Tuning a minibinder against a PilZ domain protein

The starting design is a helical minibinder of 76 residues. It rests its third helix, and the loop leading into it, against a PilZ domain-containing protein from Planococcaceae. All structures and binding outcomes here come from computational prediction rather than measurement.

Target sequence: MFYKRLESFRYTFGTPPEITMKIKNASGDIIIYSLLLDISPKGAKVFTEKEIEMVDEFVRLKFILNHEIIIADAKIAWKNQYEEGWLYGVDFERNPIKEMLISNEIRELKEIEMH

Starting design: MTNKELIKEAKEIYKKYGPEFIKNGKKINDEEFKEIVEFGERLKKAGYPLSNKGDEAAKVYQILELAEWLMEEEEQ

Here is the predicted structure of the unmutated complex.
Amino acid sequence: MFYKRLESFRYTFGTPPEITMKIKNASGDIIIYSLLLDISPKGAKVFTEKEIEMVDEFVRLKFILNHEIIIADAKIAWKNQYEEGWLYGVDFERNPIKEMLISNEIRELKEIEMH
Amino acid sequence: MTNKELIKEAKEIYKKYGPEFIKNGKKINDEEFKEIVEFGERLKKAGYPLSNKGDEAAKVYQILELAEWLMEEEEQ
């Protein structure tokens, strides 16, 4: 019923910001610029035209939601082809400090949207 | 301060404080905290948004992670 939705605090952008994804592999870092479609303290959904060959790839994200630059380590959990590119779901590594920072930034964004 | 000087300071700050604080949870005294936050102010002047909301640990964590990110960019 209602209680199985102990949902993460999720925010969907009306105008998705561009963010930086860094993929670390044996050949060096690959930089991918993506659009941040939604975000919660636990993860995010991004869109990019570049295909990342594998799920389970570890990535590092750099983004700004409102007032804070945030760097988060994550794992690509899923991918789906969408229009001219790809949607990726990423799961953030557990980090209570990052969860708090992201939650606070989301709260600020929701307050701004009241206007 | 130039971008090269900022990245050099980022390497020094991260090397000095990053691994112990981030990985080992080492406490930071007032002098160490001041040094890190002063670097954070230079990062803000260079265009990196850091509001410094949150407690001392959160402020330090953000500055040190950004220092790590900058250090990694130069290694490319």

The binder's loop, around P49 to S51, lies along a target loop carrying I64, E68 and I69. On the binder's third helix, Y61 and Q62 meet a target helix at I97, K98 and L101, while L66 covers the target's I69 and I71. Farther along, binder W69 lies across the target's strands, and the binder's E65, E68 and E72 pair with positively charged side chains. Both chains have an E68, so it matters which one is meant.

Each design makes one or two swaps in the incumbent, the best design so far. Swaps carry forward only if the result beats it.

1. Problem: What happens with S51G in the binder's loop and E72Y in its third helix? Solution: Computed binding goes down. S51 hydrogen bonds to target E68, and E72 forms salt bridges with target K22, K24 and R60. Glycine has no hydroxyl and tyrosine no charge, so either swap could be responsible. The new design cannot be placed reliably on the target, and the start remains the incumbent.

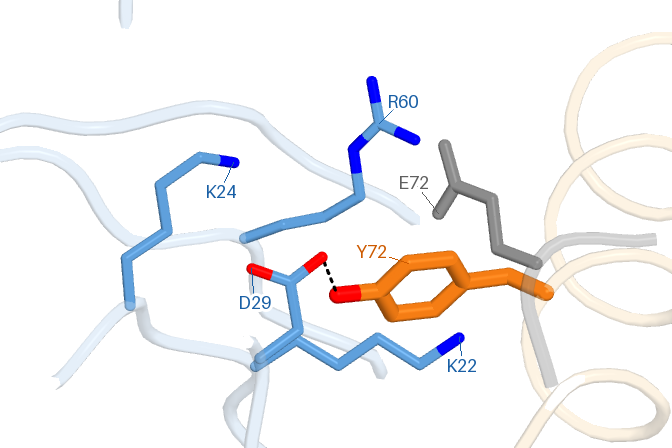
E72Y, with the old side chain in gray, the new one in orange, and target K22, K24, D29 and R60 in blue. These views use one predicted model apiece and draw its polar contacts as dashes; a bond that most other predictions lack is treated as absent in the text.

2. Problem: How does the loop respond to P49W? Solution: Predicted binding is sharply reduced, and the swap is dropped. P49 nestles against target I64 and I69 and shares a backbone hydrogen bond with I69. With tryptophan, no dependable arrangement of the complex emerges. Proline's compact, rigid ring probably holds the backbone in a shape that suits this pairing.

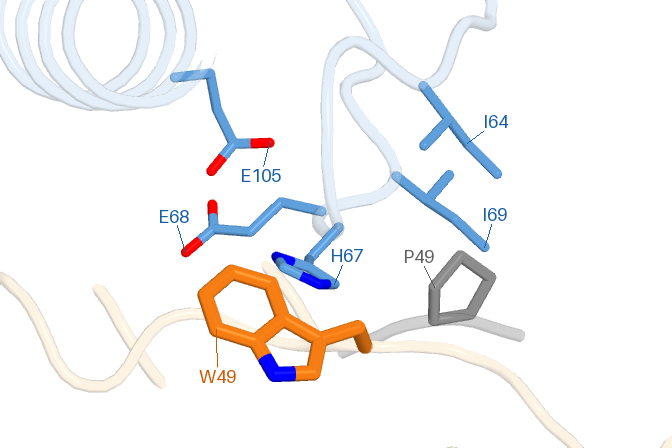
P49W beside target I64, H67, E68 and I69.

3. Problem: What does K53V do in the same loop? Solution: It is predicted to impair binding, so the lysine stays. K53 forms a salt bridge with target E108, which a short, uncharged valine cannot make. That loss is a plausible cause, although the altered binder's position is too uncertain to show its contacts.

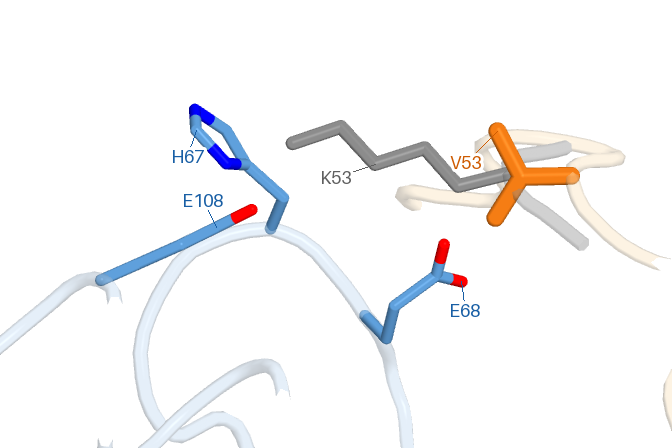
K53V with target H67, E68 and E108.

4. Problem: Does L50V, an exchange of one hydrophobic loop residue for another, make a difference? Solution: The swap is predicted to be harmful and is set aside. L50 leans on target I69, whereas the valine design settles into no clear position. Valine is shorter and branches closer to the backbone, so it may reach I69 poorly or alter the loop's shape.

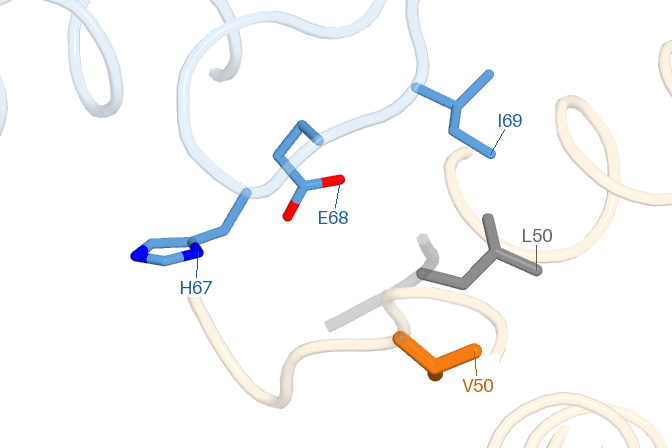
L50V near target H67, E68 and I69.

5. Problem: What comes of pairing E12K in the first helix with Y61A in the third? Solution: Together they are predicted to destabilize the complex, and neither is kept. E12 has no lasting contact with the target, but Y61 hydrogen bonds to target N95 and lies against I97 and K98. Losing that ring is the likelier cause, though the swaps are not separated and the new complex has no trustworthy geometry.

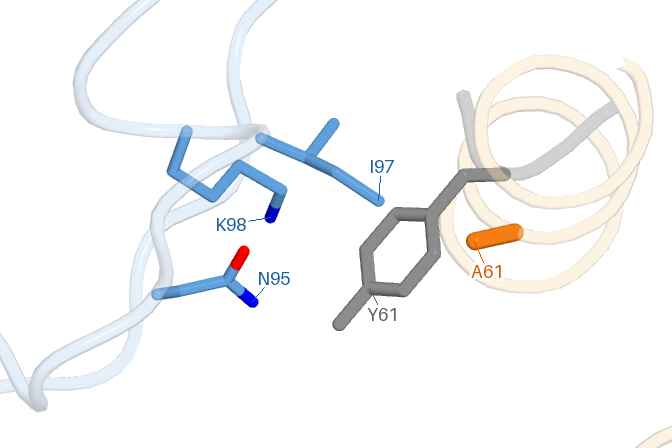
Y61A with target N95, I97 and K98.

6. Problem: How does the design fare with A57Y, early in the third helix? Solution: Computed binding goes up. The alanine makes no consistent contact, while tyrosine reaches target I97, probably covering more of that hydrophobic side chain. Elsewhere, binder W69 gains a backbone hydrogen bond with target K22. This design becomes the incumbent.

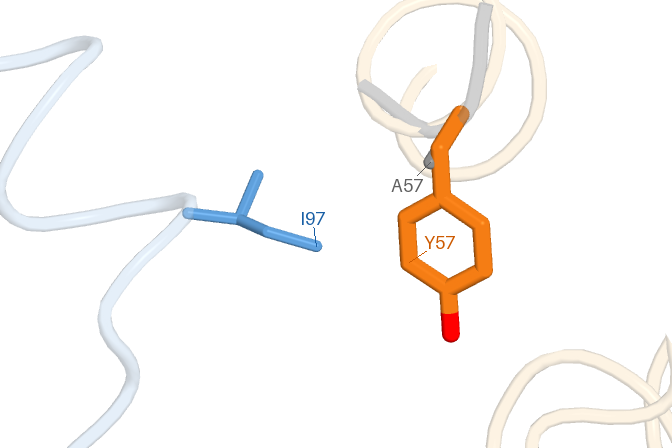
A57Y next to target I97.

7. Problem: With Y57 in place, what is the effect of K53V? Solution: Predicted binding is again reduced, and K53 is retained. The salt bridge to target E108 disappears, and valine only grazes target E68 and L101. Binder W69 also loses its new hydrogen bond. The same result in two backgrounds suggests that lysine's reach and charge suit this acidic spot.

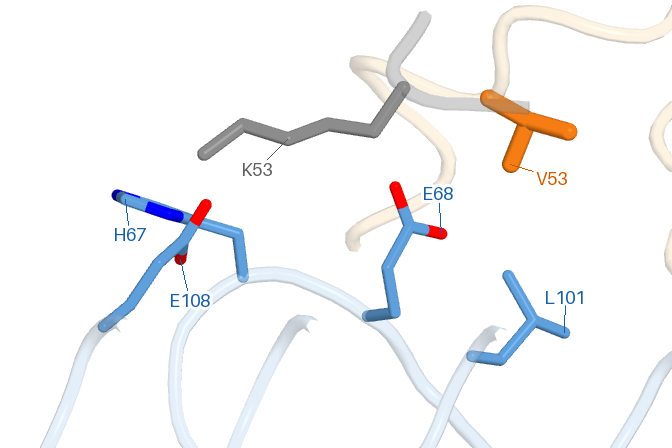
K53V among target H67, E68, L101 and E108.

8. Problem: What follows from I7V in the first helix together with G54Y in the loop? Solution: The pair is predicted to improve binding. Position 7 makes no regular contact before or after. Position 54 goes from a glycine with no settled partner to a ring resting against target E68, M100 and L101. That added packing is the likely explanation, though I7V may contribute. Both swaps join the incumbent.

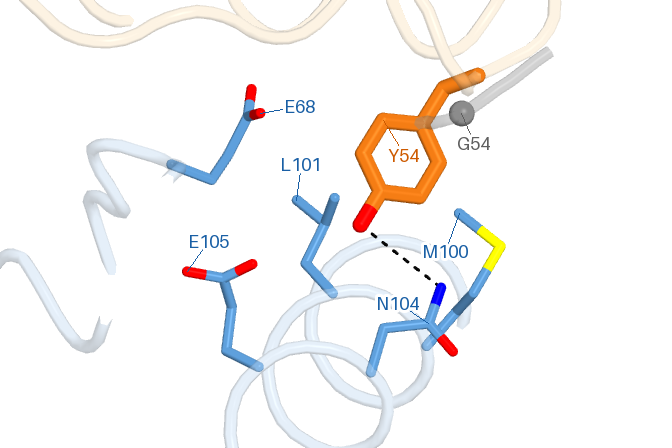
G54Y with target E68, M100, L101, N104 and E105.

9. Problem: What about another tyrosine in the loop, through P49Y? Solution: Computed binding goes down steeply, so proline stays. In the incumbent, P49 fits against target I64, H67, E68 and I69 and keeps its backbone hydrogen bond to I69. Tyrosine, like tryptophan earlier, leaves the binder without a reliable placement. This site seems to need proline's small size, its backbone constraint, or both.

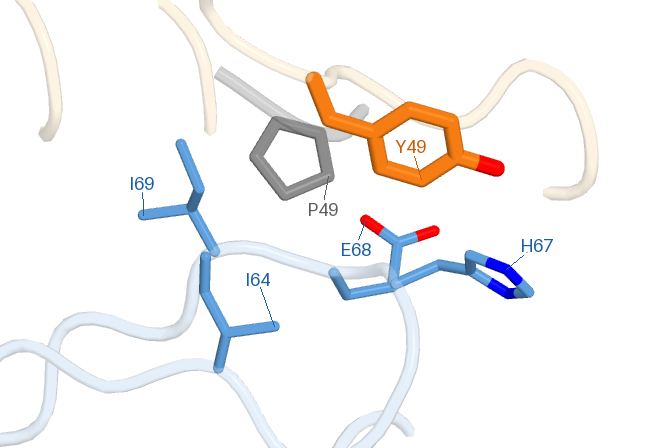
P49Y beside target I64, H67, E68 and I69.

10. Problem: How do L50R in the loop and Y57F in the third helix perform together? Solution: They are predicted to impair binding and are discarded. Phenylalanine still contacts target I97, as tyrosine does. Arginine, however, trades leucine's packing against target I69 for glancing contact with H67, E68 and I69. The incumbent's salt bridge from binder K53 to target E105 also goes. L50R looks the more disruptive swap, but Y57F is not tested alone.

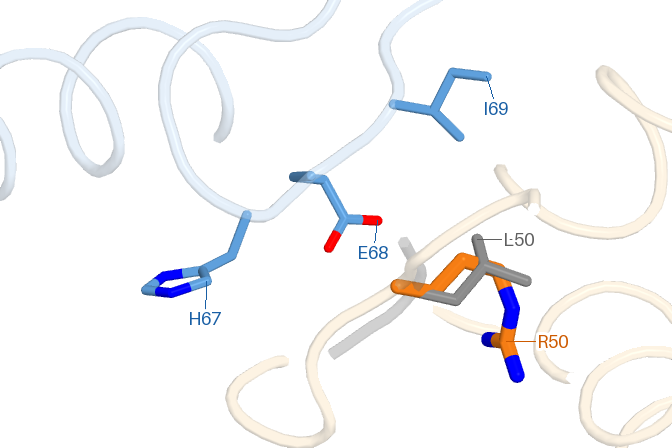
L50R near target H67, E68 and I69.

11. Problem: What changes when Y54L replaces an aromatic loop residue with an aliphatic one? Solution: Predicted binding is reduced, and Y54 remains. Leucine keeps the contact with target L101 but gives up those with E68 and M100. The neighbors shift too: binder L50 leaves target I69, S51 loses its backbone hydrogen bond to target E68, and K53 parts from target E105. New packing by binder S51 and A58 apparently fails to compensate. The tyrosine may help seat the whole loop.

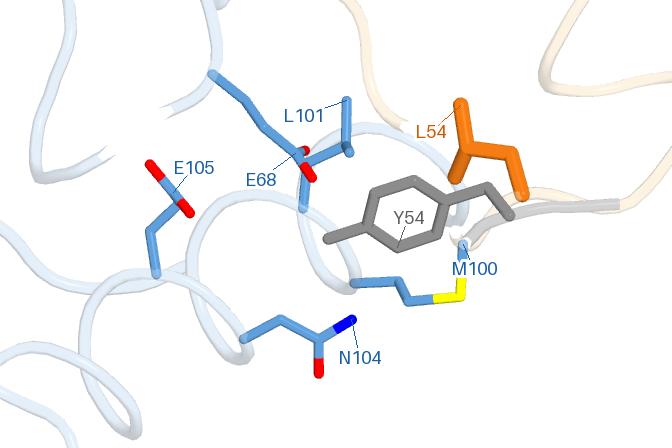
Y54L with target E68, M100, L101, N104 and E105.

12. Problem: Where do Q62N and E73W, both in the third helix, take the design? Solution: Computed binding goes down, and the incumbent stands. Like Q62, the shorter asparagine hydrogen bonds to target E68 and the backbone of I69. It also bonds to target K98, but no longer rests against L101. At position 73, faint contact with target K22 and K62 gives way to packing against I31, while binder Y54 gains contacts with target N104 and E105. Losing the L101 contact may matter, but these mixed changes do not clearly explain the result.

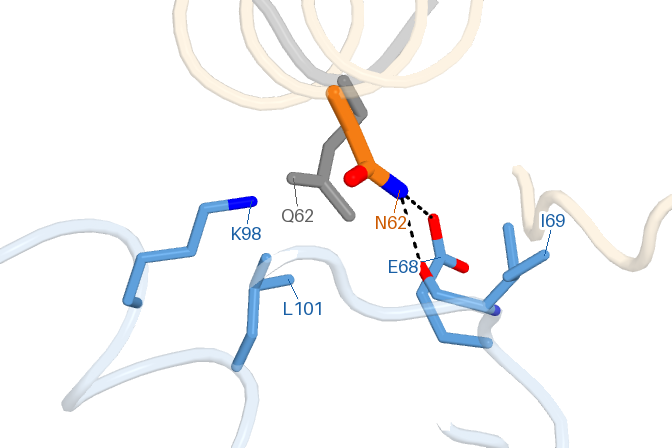
Q62N among target E68, I69, K98 and L101.

13. Problem: Does K59R, which keeps a positive charge in the third helix, change anything? Solution: It is predicted to be helpful and enters the incumbent. Neither lysine nor arginine holds a contact with the target, and binder Q62 actually loses its hydrogen bond to target E68. The contacts do not account for this gain.

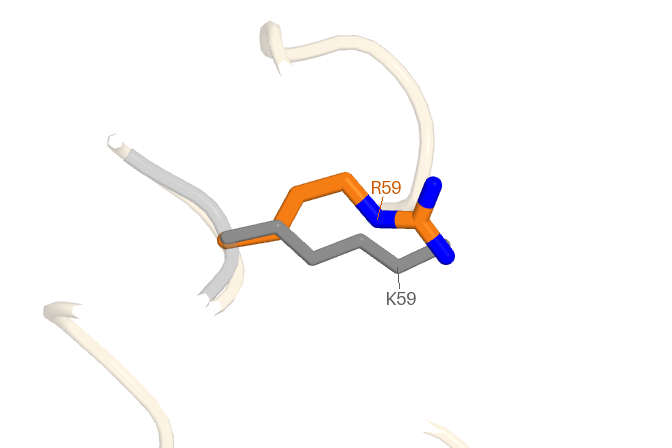
K59R, with no target residue close enough to be drawn.

14. Problem: What is the effect of E68Q in the binder's third helix? Solution: Predicted binding is essentially unchanged. The glutamate's salt bridge with target R60 becomes a light touch from a neutral glutamine of similar size. This particular charge pair therefore seems dispensable. With no clear gain, the incumbent keeps its glutamate.

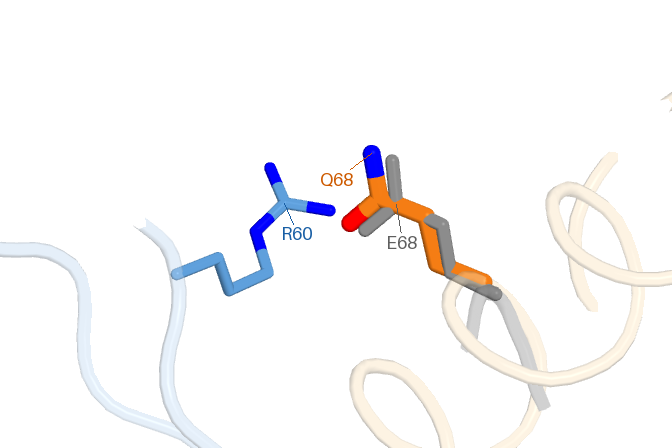
Binder E68Q beside target R60.

15. Problem: How does the third helix take Y57A combined with Y61K? Solution: The pair is predicted to destabilize the complex severely and is not kept. Alanine no longer reaches target I97. Lysine merely brushes target N95, I97 and K98, where Y61 supplies a hydrogen bond and close packing. Binder E65 also shifts, gaining contact with target I71 and moving away from D73 but losing a salt bridge to R60. Stripping both rings from around I97 probably drives the loss, and a lysine near target K98 may add repulsion.

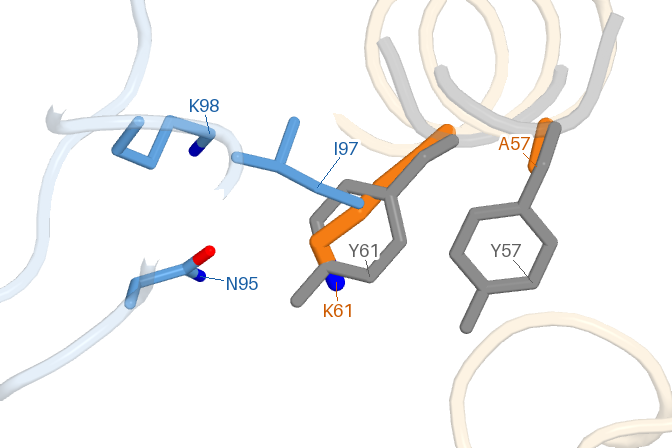
Y61K and Y57A with target N95, I97 and K98.

16. Problem: What do E68F in the binder's third helix and Q76G at its tip do? Solution: They are predicted to be harmful, and both are dropped. Phenylalanine lies against target R60 in place of the salt bridge, and glycine gives up Q76's contact with target I31. Binder E65 also loses its bridge to R60, although Q62 regains its hydrogen bond to target E68. Since E68Q is tolerated, the missing charge alone is an unlikely cause. The bulky ring or the altered tip may matter more.

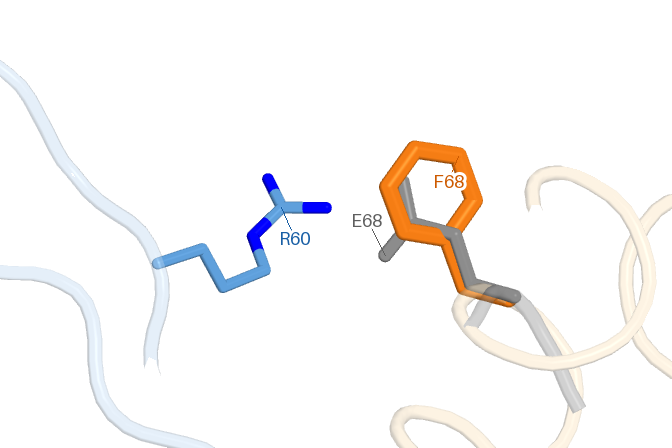
Binder E68F beside target R60.

17. Problem: What results from N3R and I22F, both in the first helix? Solution: Predicted binding is improved, making this the new incumbent. Neither position engages the target steadily, before or after. Elsewhere, binder Y54 gains a hydrogen bond to target N104, Q62 bonds to target E68, and E65 meets target I71. Meanwhile, binder K53 loses its bridge to target E105, and Q62 its bonds to target I69 and K98. An indirect adjustment of the fold is possible, but the contacts single out neither swap.

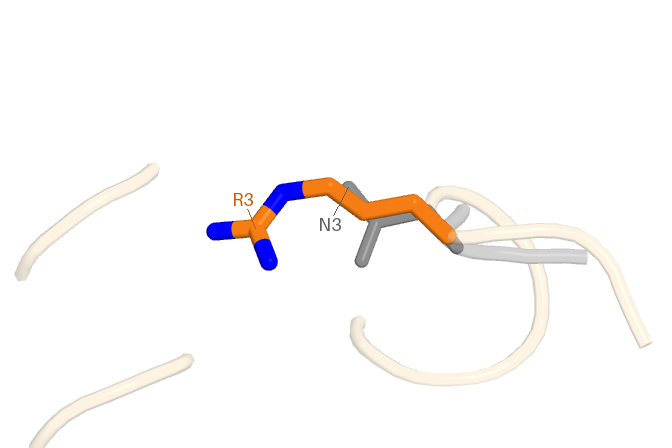
N3R, with no target residue near enough to appear.

18. Problem: How does the binder respond to L50A in its loop and E68S in its third helix? Solution: Computed binding falls a long way, and the incumbent is retained. Alanine loses leucine's hold on target I69 and only skims target E68, which binder Y54 no longer lies against. Serine gives up the salt bridge to target R60 and finds no other partner. The earlier designs altering L50 point to lost loop packing, though shortening binder E68 may add to the cost.

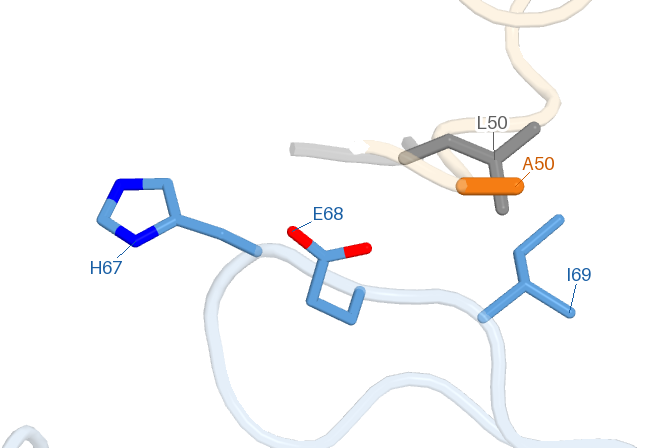
L50A near target H67, E68 and I69.

The best design overall is design 17, whose predicted binding is greatly improved over the start and whose interface is modelled with confidence. It carries N3R, I7V, I22F, G54Y, A57Y and K59R.

Final design: MTRKELVKEAKEIYKKYGPEFFKNGKKINDEEFKEIVEFGERLKKAGYPLSNKYDEYARVYQILELAEWLMEEEEQ

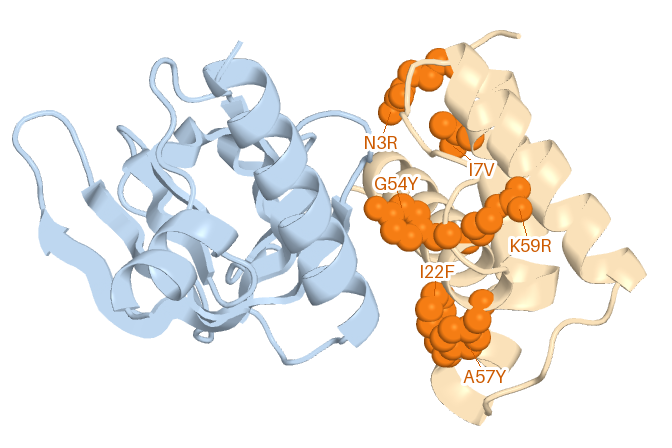
The whole final complex, with the target in pale blue, the binder in pale orange, and side chains that differ from the start as orange spheres.

So what does this target want from a binder? The predictions favor a loop fitted closely around the target's I69. That means proline at binder position 49 with its backbone hydrogen bond, a full leucine at 50, and a long, positive lysine at 53 facing target E108. Serine at 51 supplies hydrogen bonds to target E68, though it is never changed alone.

Along the target's helix, from I97 to N104, the predictions favor aromatic rings at binder positions 54, 57 and 61. Single swaps support tyrosine over leucine at 54 and over alanine at 57, while the evidence for Y61 and its neighbor Q62 comes from paired swaps. Binder L66 and W69 provide hydrophobic cover around target I71, and binder E65 and E72 meet the target's basic side chains, but their individual worth is untested. Binder position 68 accepts either glutamate or glutamine, and positions away from the interface can improve predicted binding for reasons the contacts leave open.

The changes to avoid, according to these predictions, are a large aromatic at 49, valine at 53, a smaller or charged residue at 50, and removal of the rings that lie against the target's helix.